Nanobody mutations at the surface of a bacterial LamG domain-containing protein

This site on a bacterial LamG domain-containing protein mixes oily and charged chemistry. Leucines and aromatic rings from its strands and helices lie alongside glutamates, an aspartate and an arginine. A binder has to cover the nonpolar surface while compensating any charged group that it deprives of water.

Target sequence: MNGLELWLRSDMGVVAKQGRVSRWLDQSGHGRDGIMDSAPKQPALIAAALNALPVVRFDGAQSLYLKTPLQPEAFTVFVVGKNNERDETFSMILGPGGNLPNNQLRWENGSEVLAVGRGNDLPAVRTSVGDTRAYHLLTARYDGTTLDIHMNGDLAGSHKVKTTGPWVLAQVGAYFSEAYGKADLAEVLIYSQAFPAAERASVEAELKSWYGLR

Starting nanobody (VHH) sequence: EVQLLESGGGEVQPGGSLRLSCAASGFTFRQYNMSWYRQAPGKQREWVSTIFRSGVTHYAESVKGRFTISRDNAKNTLYLQMSSLRAEDTAVYYCAKVKGLVLATSPSDVDYWGQGTLVTVKP

Predicted structure:
Amino acid sequence: MNGLELWLRSDMGVVAKQGRVSRWLDQSGHGRDGIMDSAPKQPALIAAALNALPVVRFDGAQSLYLKTPLQPEAFTVFVVGKNNERDETFSMILGPGGNLPNNQLRWENGSEVLAVGRGNDLPAVRTSVGDTRAYHLLTARYDGTTLDIHMNGDLAGSHKVKTTGPWVLAQVGAYFSEAYGKADLAEVLIYSQAFPAAERASVEAELKSWYGLR
Amino acid sequence: EVQLLESGGGEVQPGGSLRLSCAASGFTFRQYNMSWYRQAPGKQREWVSTIFRSGVTHYAESVKGRFTISRDNAKNTLYLQMSSLRAEDTAVYYCAKVKGLVLATSPSDVDYWGQGTLVTVKP
Repeated sequence: MNGLELWLRSDMGVVAKQGRVSRWLDQSGHGRDGIMDSAPKQPALIAAALNALPVVRFDGAQSLYLKTPLQPEAFTVFVVGKNNERDETFSMILGPGGNLPNNQLRWENGSEVLAVGRGNDLPAVRTSVGDTRAYHLLTARYDGTTLDIHMNGDLAGSHKVKTTGPWVLAQVGAYFSEAYGKADLAEVLIYSQAFPAAERASVEAELKSWYGLR
Repeated sequence: EVQLLESGGGEVQPGGSLRLSCAASGFTFRQYNMSWYRQAPGKQREWVSTIFRSGVTHYAESVKGRFTISRDNAKNTLYLQMSSLRAEDTAVYYCAKVKGLVLATSPSDVDYWGQGTLVTVKP
């Protein structure tokens, strides 16, 4: 089973007017396009920012809502980007699109990532990953019991996680209207399966090569 | 409409060489991983090789050192150079457009298939 549920890439399917991104078209075939109709909330398309490839830049007030939310029970998420938040506070990557507690992936600060499941009692899973303010590849893999976080292909943390349902994701760059990210995002892939180590490593090596990452 | 058109199959003596080509259209070729698969008579379709959009290559153990996958992004063409051919290499060879950025060692990872080209290695 392929299980590709979302594929956002900055070099394809970015609909922008005067540098403001109204649509980031999903390349997975599922039509989960990222959409923002309000111009002040639209992220920016930045040319040649990473290995001569573009990025989509969120600057603390922007987001894209996925046209159709995804709710994987198991998953592998790949994100190429960087944290632009200079303060020692969080910066959002992925959120639930509504008031659903603990459904997010975010940078916590210059060196940590938080990934959470759903429900009122789910623990925050913090992982020390290294410098989030340089461009990097972040991988979050969940098999139904264990959440692994990889930074540039290296295991940074492995956590047992209790969850009672799918990790609902519907928003890029924000958690609802409560919290925002300062982020450059080049590519986001979400699979509804927990990759075996060899397949995860192959995708990670491809992304690192494409973007010139170490 | 995505199209993948294989060519270059034929009959060859053991130890011989062939070069397969796959002409791609209907998508931006350089942005996707591409694979070769093969199906021998009475057998399931099996993965042969993948080339990533970055140019990184991977091979099934049975063909390592004998087959070389390559791509020409200017011509939208995928290639498989086969050498030191053996009777067990006899199969219909399929060009495959990969879904996502995976290695695609399972047919479920394939978006689109070509029609196939027959390679026959004589006994």

Residues are numbered sequentially along each chain, without an antibody numbering scheme. All three binding loops meet the target at the start: CDR1 lies against its Trp7, Arg9 and Met12, CDR2 around its helical Glu206, and CDR3 across a patch that includes its Leu189, Tyr191 and Leu207. Every structure and outcome here comes from computed predictions of the interface, with no affinity measured. Each step mutates the template, meaning the best nanobody so far.

Step 1. Valine goes in place of Ser54, a CDR2 residue that hydrogen-bonds to target Glu206 through both its backbone and its side chain. The mutation is predicted to weaken binding, and the template stays. The variant cannot be placed reliably on the target. A likely cause is that valine has no hydroxyl to offer the glutamate and brings branched, nonpolar bulk up against its charge.

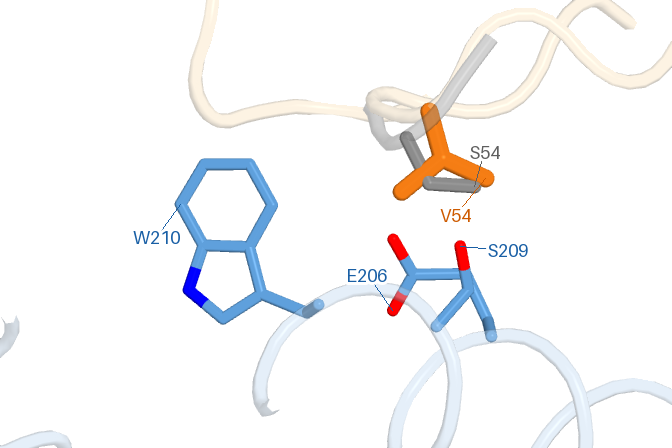
Valine in place of Ser54, with the old side chain gray, the new one orange, and target Glu206, Ser209 and Trp210 blue. The close-ups each come from a single predicted structure, whose polar contacts are dashed; the text follows the consensus of the predictions, so the two can differ.

Step 2. CDR3 receives valine in place of Ser108, which only grazes target Asn2. Predicted binding is about the same, so serine stays. Valine brushes target Met1 and Asn2, while binder Tyr32 gains contact with target Met12 and binder Leu101 loses its backbone hydrogen bond to target Tyr191. Position 108 seems too peripheral for this exchange to matter.

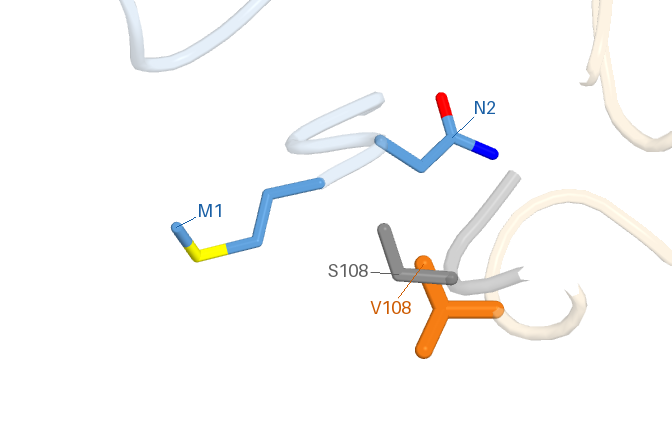
Valine in place of Ser108, beside target Met1 and Asn2.

Step 3. The mutation is arginine in place of Val56, a CDR2 residue with no consistent target contact. It is expected to enhance affinity, and the variant becomes the template. Arginine rests against Ala205 on the target helix, probably because its longer chain spans a gap that valine cannot. Elsewhere, binder Tyr32 picks up target Met12, binder Phe52 leaves target Ser202, and binder Leu101 gives up its hydrogen bond to target Tyr191.

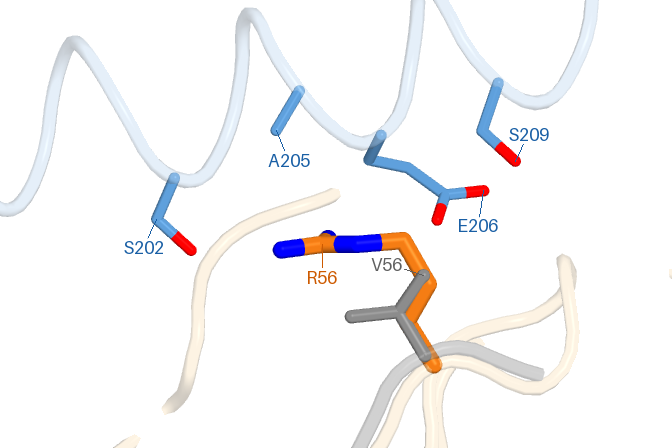
Arginine in place of Val56, with target Ser202, Ala205, Glu206 and Ser209.

Step 4. Methionine goes in place of Phe52, which lies against target Glu206 from CDR2. The predicted stability of the complex is essentially unchanged, and the template keeps phenylalanine. Methionine covers the same glutamate, suggesting that this contact does not require an aromatic ring.

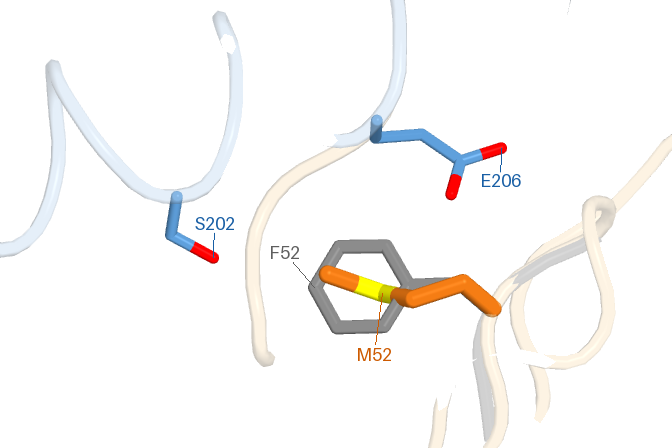
Methionine in place of Phe52, near target Ser202 and Glu206.

Step 5. This step combines histidine in place of Arg30, serine in place of Arg56 and isoleucine in place of Leu101. On the target, the old residues respectively skim Trp210, touch Ala205, and nestle among Trp7, Leu189 and Leu207. The combination is predicted to diminish binding and is dropped. His30 still skims the tryptophan, Ser56 has no lasting contact, and Ile101 adds target Val203 and Glu206 to its neighbors. Lost reach at position 56 would fit step 3, though any of the mutations could contribute.

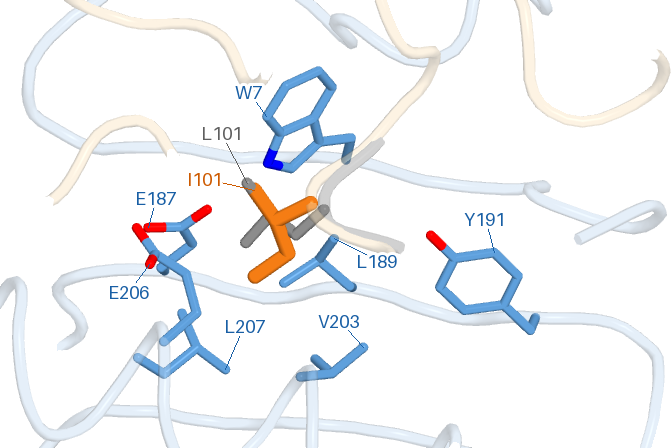
Isoleucine in place of Leu101, among target Trp7, Glu187, Leu189, Tyr191, Val203, Glu206 and Leu207.

Step 6. The variant has tyrosine in place of Arg53, tryptophan in place of Leu101 and valine in place of Asp109. Arg53 in CDR2 forms salt bridges with target Glu187 and Glu206 and leans on target Trp210, despite the like charge of target Arg9 nearby. In CDR3, Leu101 occupies the hydrophobic patch, while Asp109 touches target Met1 and hydrogen-bonds to the backbone of target Asn2. Together the mutations are predicted to destabilize the complex severely, and none is kept. No dependable bound arrangement emerges. Lost polar contacts and crowding by tryptophan are both plausible causes.

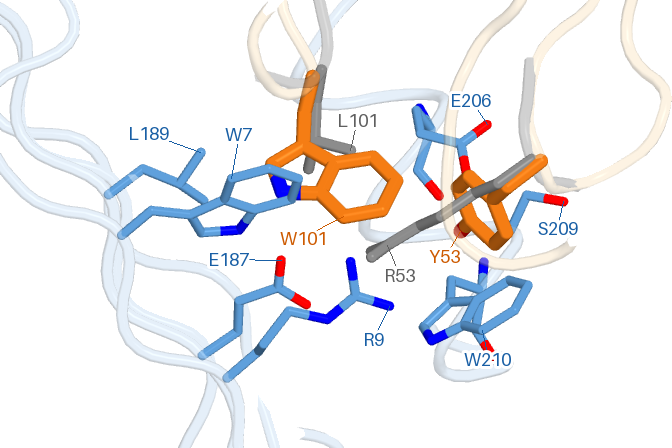
Tryptophan in place of Leu101 and tyrosine in place of Arg53, overlaid on the template's pose with target Trp7, Arg9, Glu187, Leu189, Glu206 and Trp210.

Step 7. Histidine goes in place of Tyr32, histidine in place of Arg53 and isoleucine in place of Leu103. Tyr32 in CDR1 covers target Trp7 and Met12, Arg53 bridges the glutamates, and Leu103 in CDR3 just reaches target Ser202. This set is expected to hurt badly, so the template stands. The model finds no convincing placement. Histidine is short and mostly neutral, making it a doubtful substitute for arginine, but its effect cannot be separated from the rest.

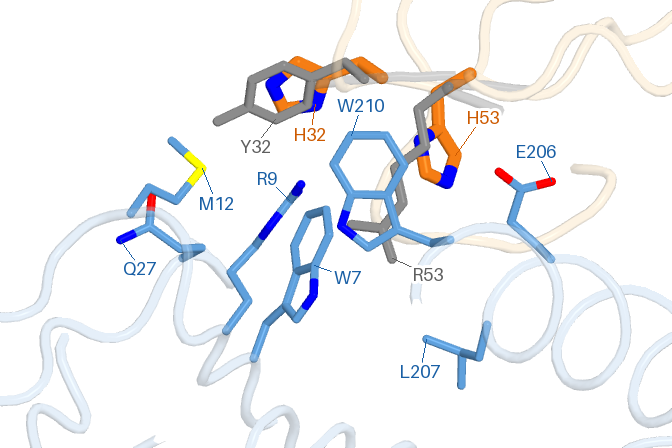
Histidines in place of Arg53 and Tyr32, with target Trp7, Arg9, Met12, Gln27, Glu206, Leu207 and Trp210.

Step 8. The sole mutation is lysine in place of Arg53, the partner of target Glu187, Glu206 and Trp210. It is expected to reduce affinity sharply, and arginine stays. How the variant would sit is uncertain. Since lysine is also positive, charge alone appears insufficient. Arginine's flat guanidinium group can donate hydrogen bonds in several directions and lie against an aromatic ring, which lysine's compact amine probably cannot reproduce here.

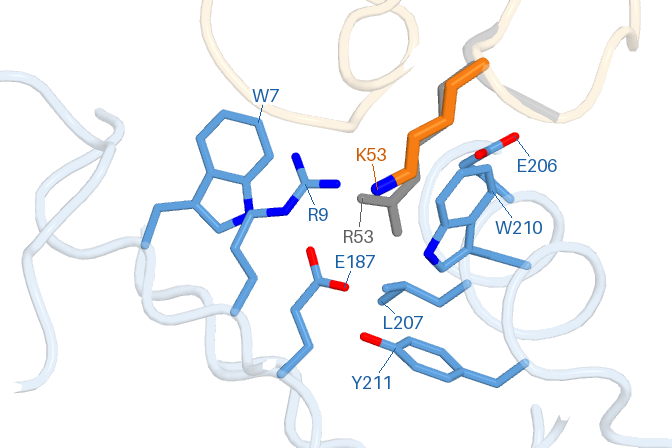
Lysine in place of Arg53, overlaid on the template's pose with target Arg9, Glu187, Glu206, Trp210 and their neighbors.

Step 9. This step brings lysine in place of Gln31, leucine in place of Phe52 and phenylalanine in place of Arg56. Gln31 in CDR1 touches target Arg9 and Met12, its backbone hydrogen-bonding to the arginine, while Phe52 and Arg56 meet target Glu206 and Ala205 respectively. The combination is predicted to strengthen binding and becomes the template. Lys31 keeps the backbone bond and the Met12 contact, and engages target Asp11 through packing, a salt bridge and a hydrogen bond to its backbone. Leu52 stays on target Glu206, and Phe56 spreads over target Ala205, Glu206 and Ser209. The charge pair and the broader helix coverage may both contribute, but this step does not separate them.

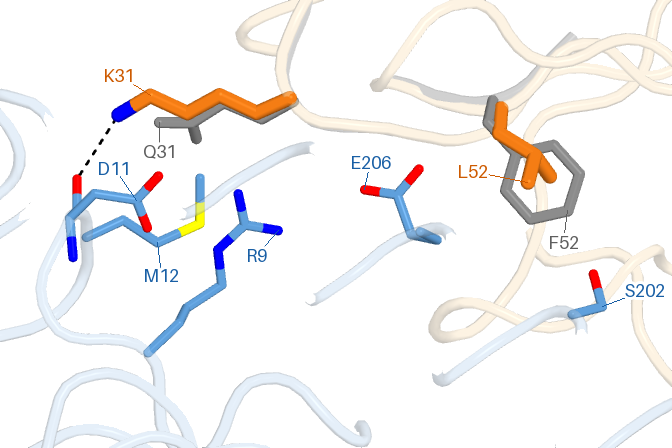
Lysine in place of Gln31 and leucine in place of Phe52, with target Arg9, Asp11, Met12, Ser202 and Glu206.

Step 10. Lysine goes in place of Arg53, threonine in place of Val102 and glutamine in place of Asp109. Arg53 holds the glutamates, Val102 in CDR3 contacts target Met1, Tyr191, Phe195 and Glu199, and Asp109 hydrogen-bonds to the backbone of target Met1 and Asn2. The set is predicted to weaken binding greatly and is discarded. There is no trustworthy model of its contacts. Given step 8, Lys53 could explain the loss by itself, so little follows about the other mutations.

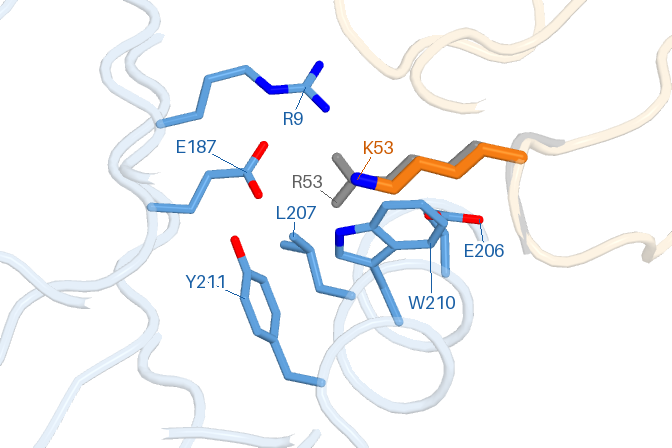
Lysine in place of Arg53, superimposed on the template's pose beside target Arg9, Glu187, Glu206, Leu207, Trp210 and Tyr211.

Step 11. Arginine goes in place of Phe56, whose ring covers target Ala205, Glu206 and Ser209. The mutation is expected to hurt, and phenylalanine stays. Arginine now only brushes Ala205 and Ser209. Binder Leu103 also loses a backbone hydrogen bond to target Glu199, although binder Leu101 gains contact with target Val203. This comparison isolates position 56 and suggests that a flat ring fits the helix surface better than a flexible, charged chain.

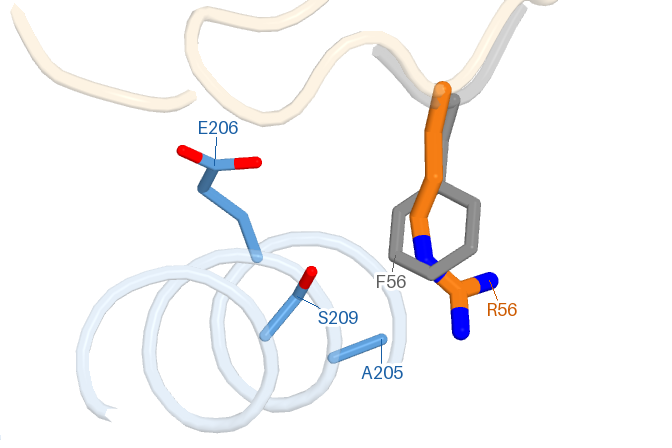
Arginine in place of Phe56, against target Ala205, Glu206 and Ser209.

Step 12. The variant carries methionine in place of Arg53, which pairs with target Glu187 and Glu206 and rests on target Trp210. This is predicted to diminish binding drastically, and the template is retained. The nanobody is modelled in a different pose, with Met53 making only glancing contact with target Glu178. A long but uncharged side chain apparently cannot hold the original arrangement without the salt bridges.

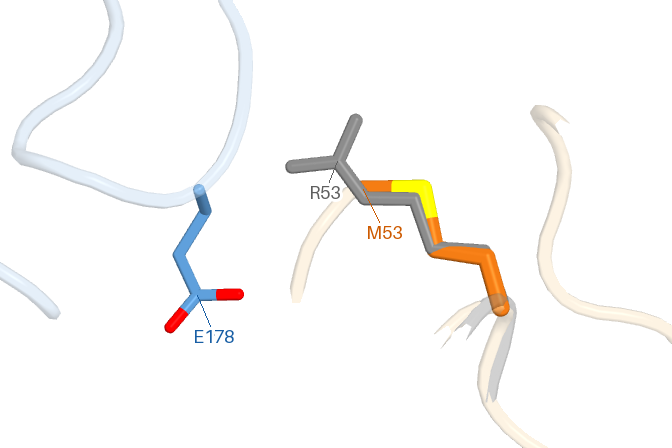
Methionine in place of Arg53 near target Glu178, with the template overlaid on the variant's pose.

Step 13. CDR3 receives glutamate in place of Gly100, which lightly touches target Leu4, Trp7 and Tyr191. The mutation is predicted to destabilize the complex strongly, so glycine stays. The variant has no well-defined placement. Glutamate probably forces bulk and charge into a close, largely nonpolar space, or the loop may need a backbone shape that favors glycine.

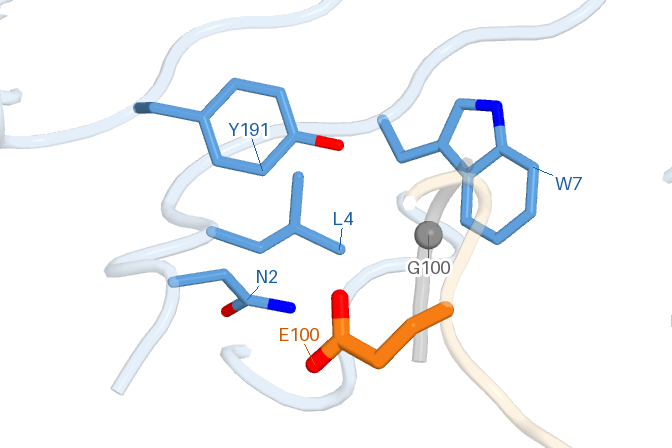
Glutamate in place of Gly100, with target Asn2, Leu4, Trp7 and Tyr191.

Step 14. The mutations are isoleucine in place of Leu101, histidine in place of Val102 and tyrosine in place of Leu103. Leu101 contacts target Trp7, Leu189 and Leu207, and Val102 contacts target Met1, Tyr191, Phe195 and Glu199. Leu103 touches target Ser202 and hydrogen-bonds through its backbone to that glutamate. The set is expected to reduce affinity greatly and is not kept. Ile101 again adds target Val203 and Glu206. His102 bonds to the backbone of target Met1 and meets target Tyr191 and Val203 but loses Phe195 and Glu199, while Tyr103 scarcely reaches the serine. The binder also loses the Lys31 salt bridge and hydrogen bonds from Ser54 and Asp109, suggesting that a reshaped CDR3 unsettles the wider interface.

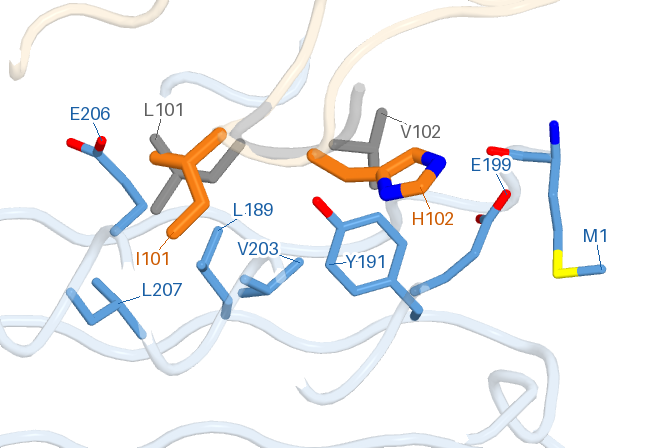
Isoleucine in place of Leu101 and histidine in place of Val102, with target Met1, Leu189, Tyr191, Glu199, Val203, Glu206 and Leu207.

Step 15. Glycine goes in place of Leu101, which sits among target Trp7, Leu189 and Leu207. The mutation is predicted to weaken binding severely, and leucine stays. No reliable complex is obtained. Removing the side chain presumably leaves the hydrophobic patch uncovered and makes the loop floppier.

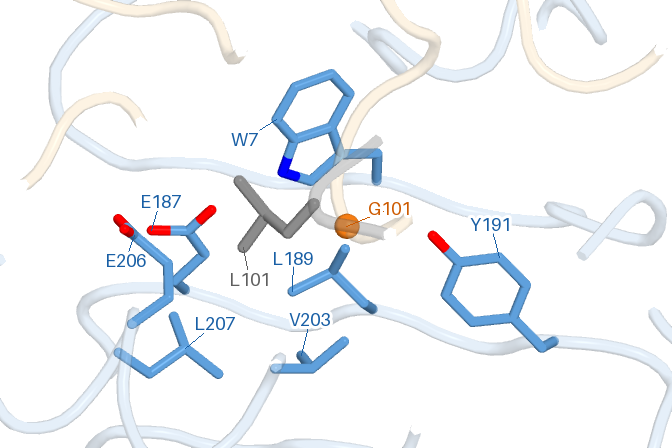
Glycine in place of Leu101, overlaid on the template's pose with target Trp7, Leu189, Tyr191, Leu207 and their neighbors.

Step 16. CDR2 receives methionine in place of Leu52, which lies against target Glu206. This is predicted to boost binding greatly, and the variant becomes the template. Methionine touches the same glutamate, and binder Ser54 gains a hydrogen bond to the backbone of target Trp210. An unbranched chain may let the loop settle better than leucine does, though the contacts hardly explain so large a gain. Methionine merely matches phenylalanine in step 4, so either leucine is a poorer fit than both or the benefit depends on other residues, such as binder Phe56.

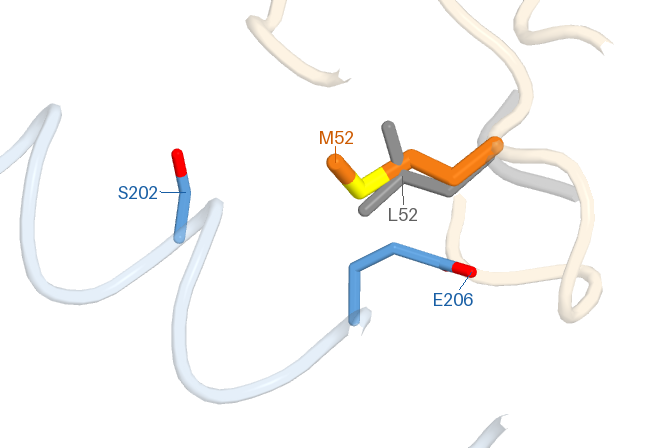
Methionine in place of Leu52, near target Ser202 and Glu206.

The best design is that of step 16, with lysine in place of Gln31, methionine in place of Phe52 and phenylalanine in place of Val56. It is predicted to bind far better than the start, and its interface is modelled with confidence.

Final sequence: EVQLLESGGGEVQPGGSLRLSCAASGFTFRKYNMSWYRQAPGKQREWVSTIMRSGFTHYAESVKGRFTISRDNAKNTLYLQMSSLRAEDTAVYYCAKVKGLVLATSPSDVDYWGQGTLVTVKP

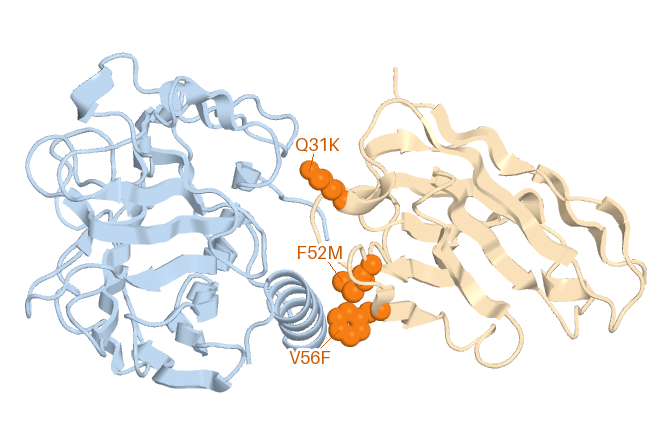
The whole final complex, with the target pale blue, the binder pale orange and the side chains that differ from the start as orange spheres.

The predictions favor a binder anchored by Arg53, which joins target Glu187 and Glu206 beside Trp210, and by Leu101, which covers target Trp7, Leu189 and Leu207. Along the target helix they prefer flexible methionine at binder position 52, hydrogen-bonding serine at 54 and an aromatic ring at 56. Binder Lys31 suits target Asp11, and binder Tyr32, Val102, Leu103 and Asp109 complete the interface, although none of these is tested alone.

The predictions argue against replacing binder Arg53, even with lysine, and against valine at 54, glutamate at 100, removing the side chain at 101 or reshaping 101 to 103 together as in step 14. What they favor is keeping the charged and hydrophobic anchors intact while fitting CDR2 more closely to the helix.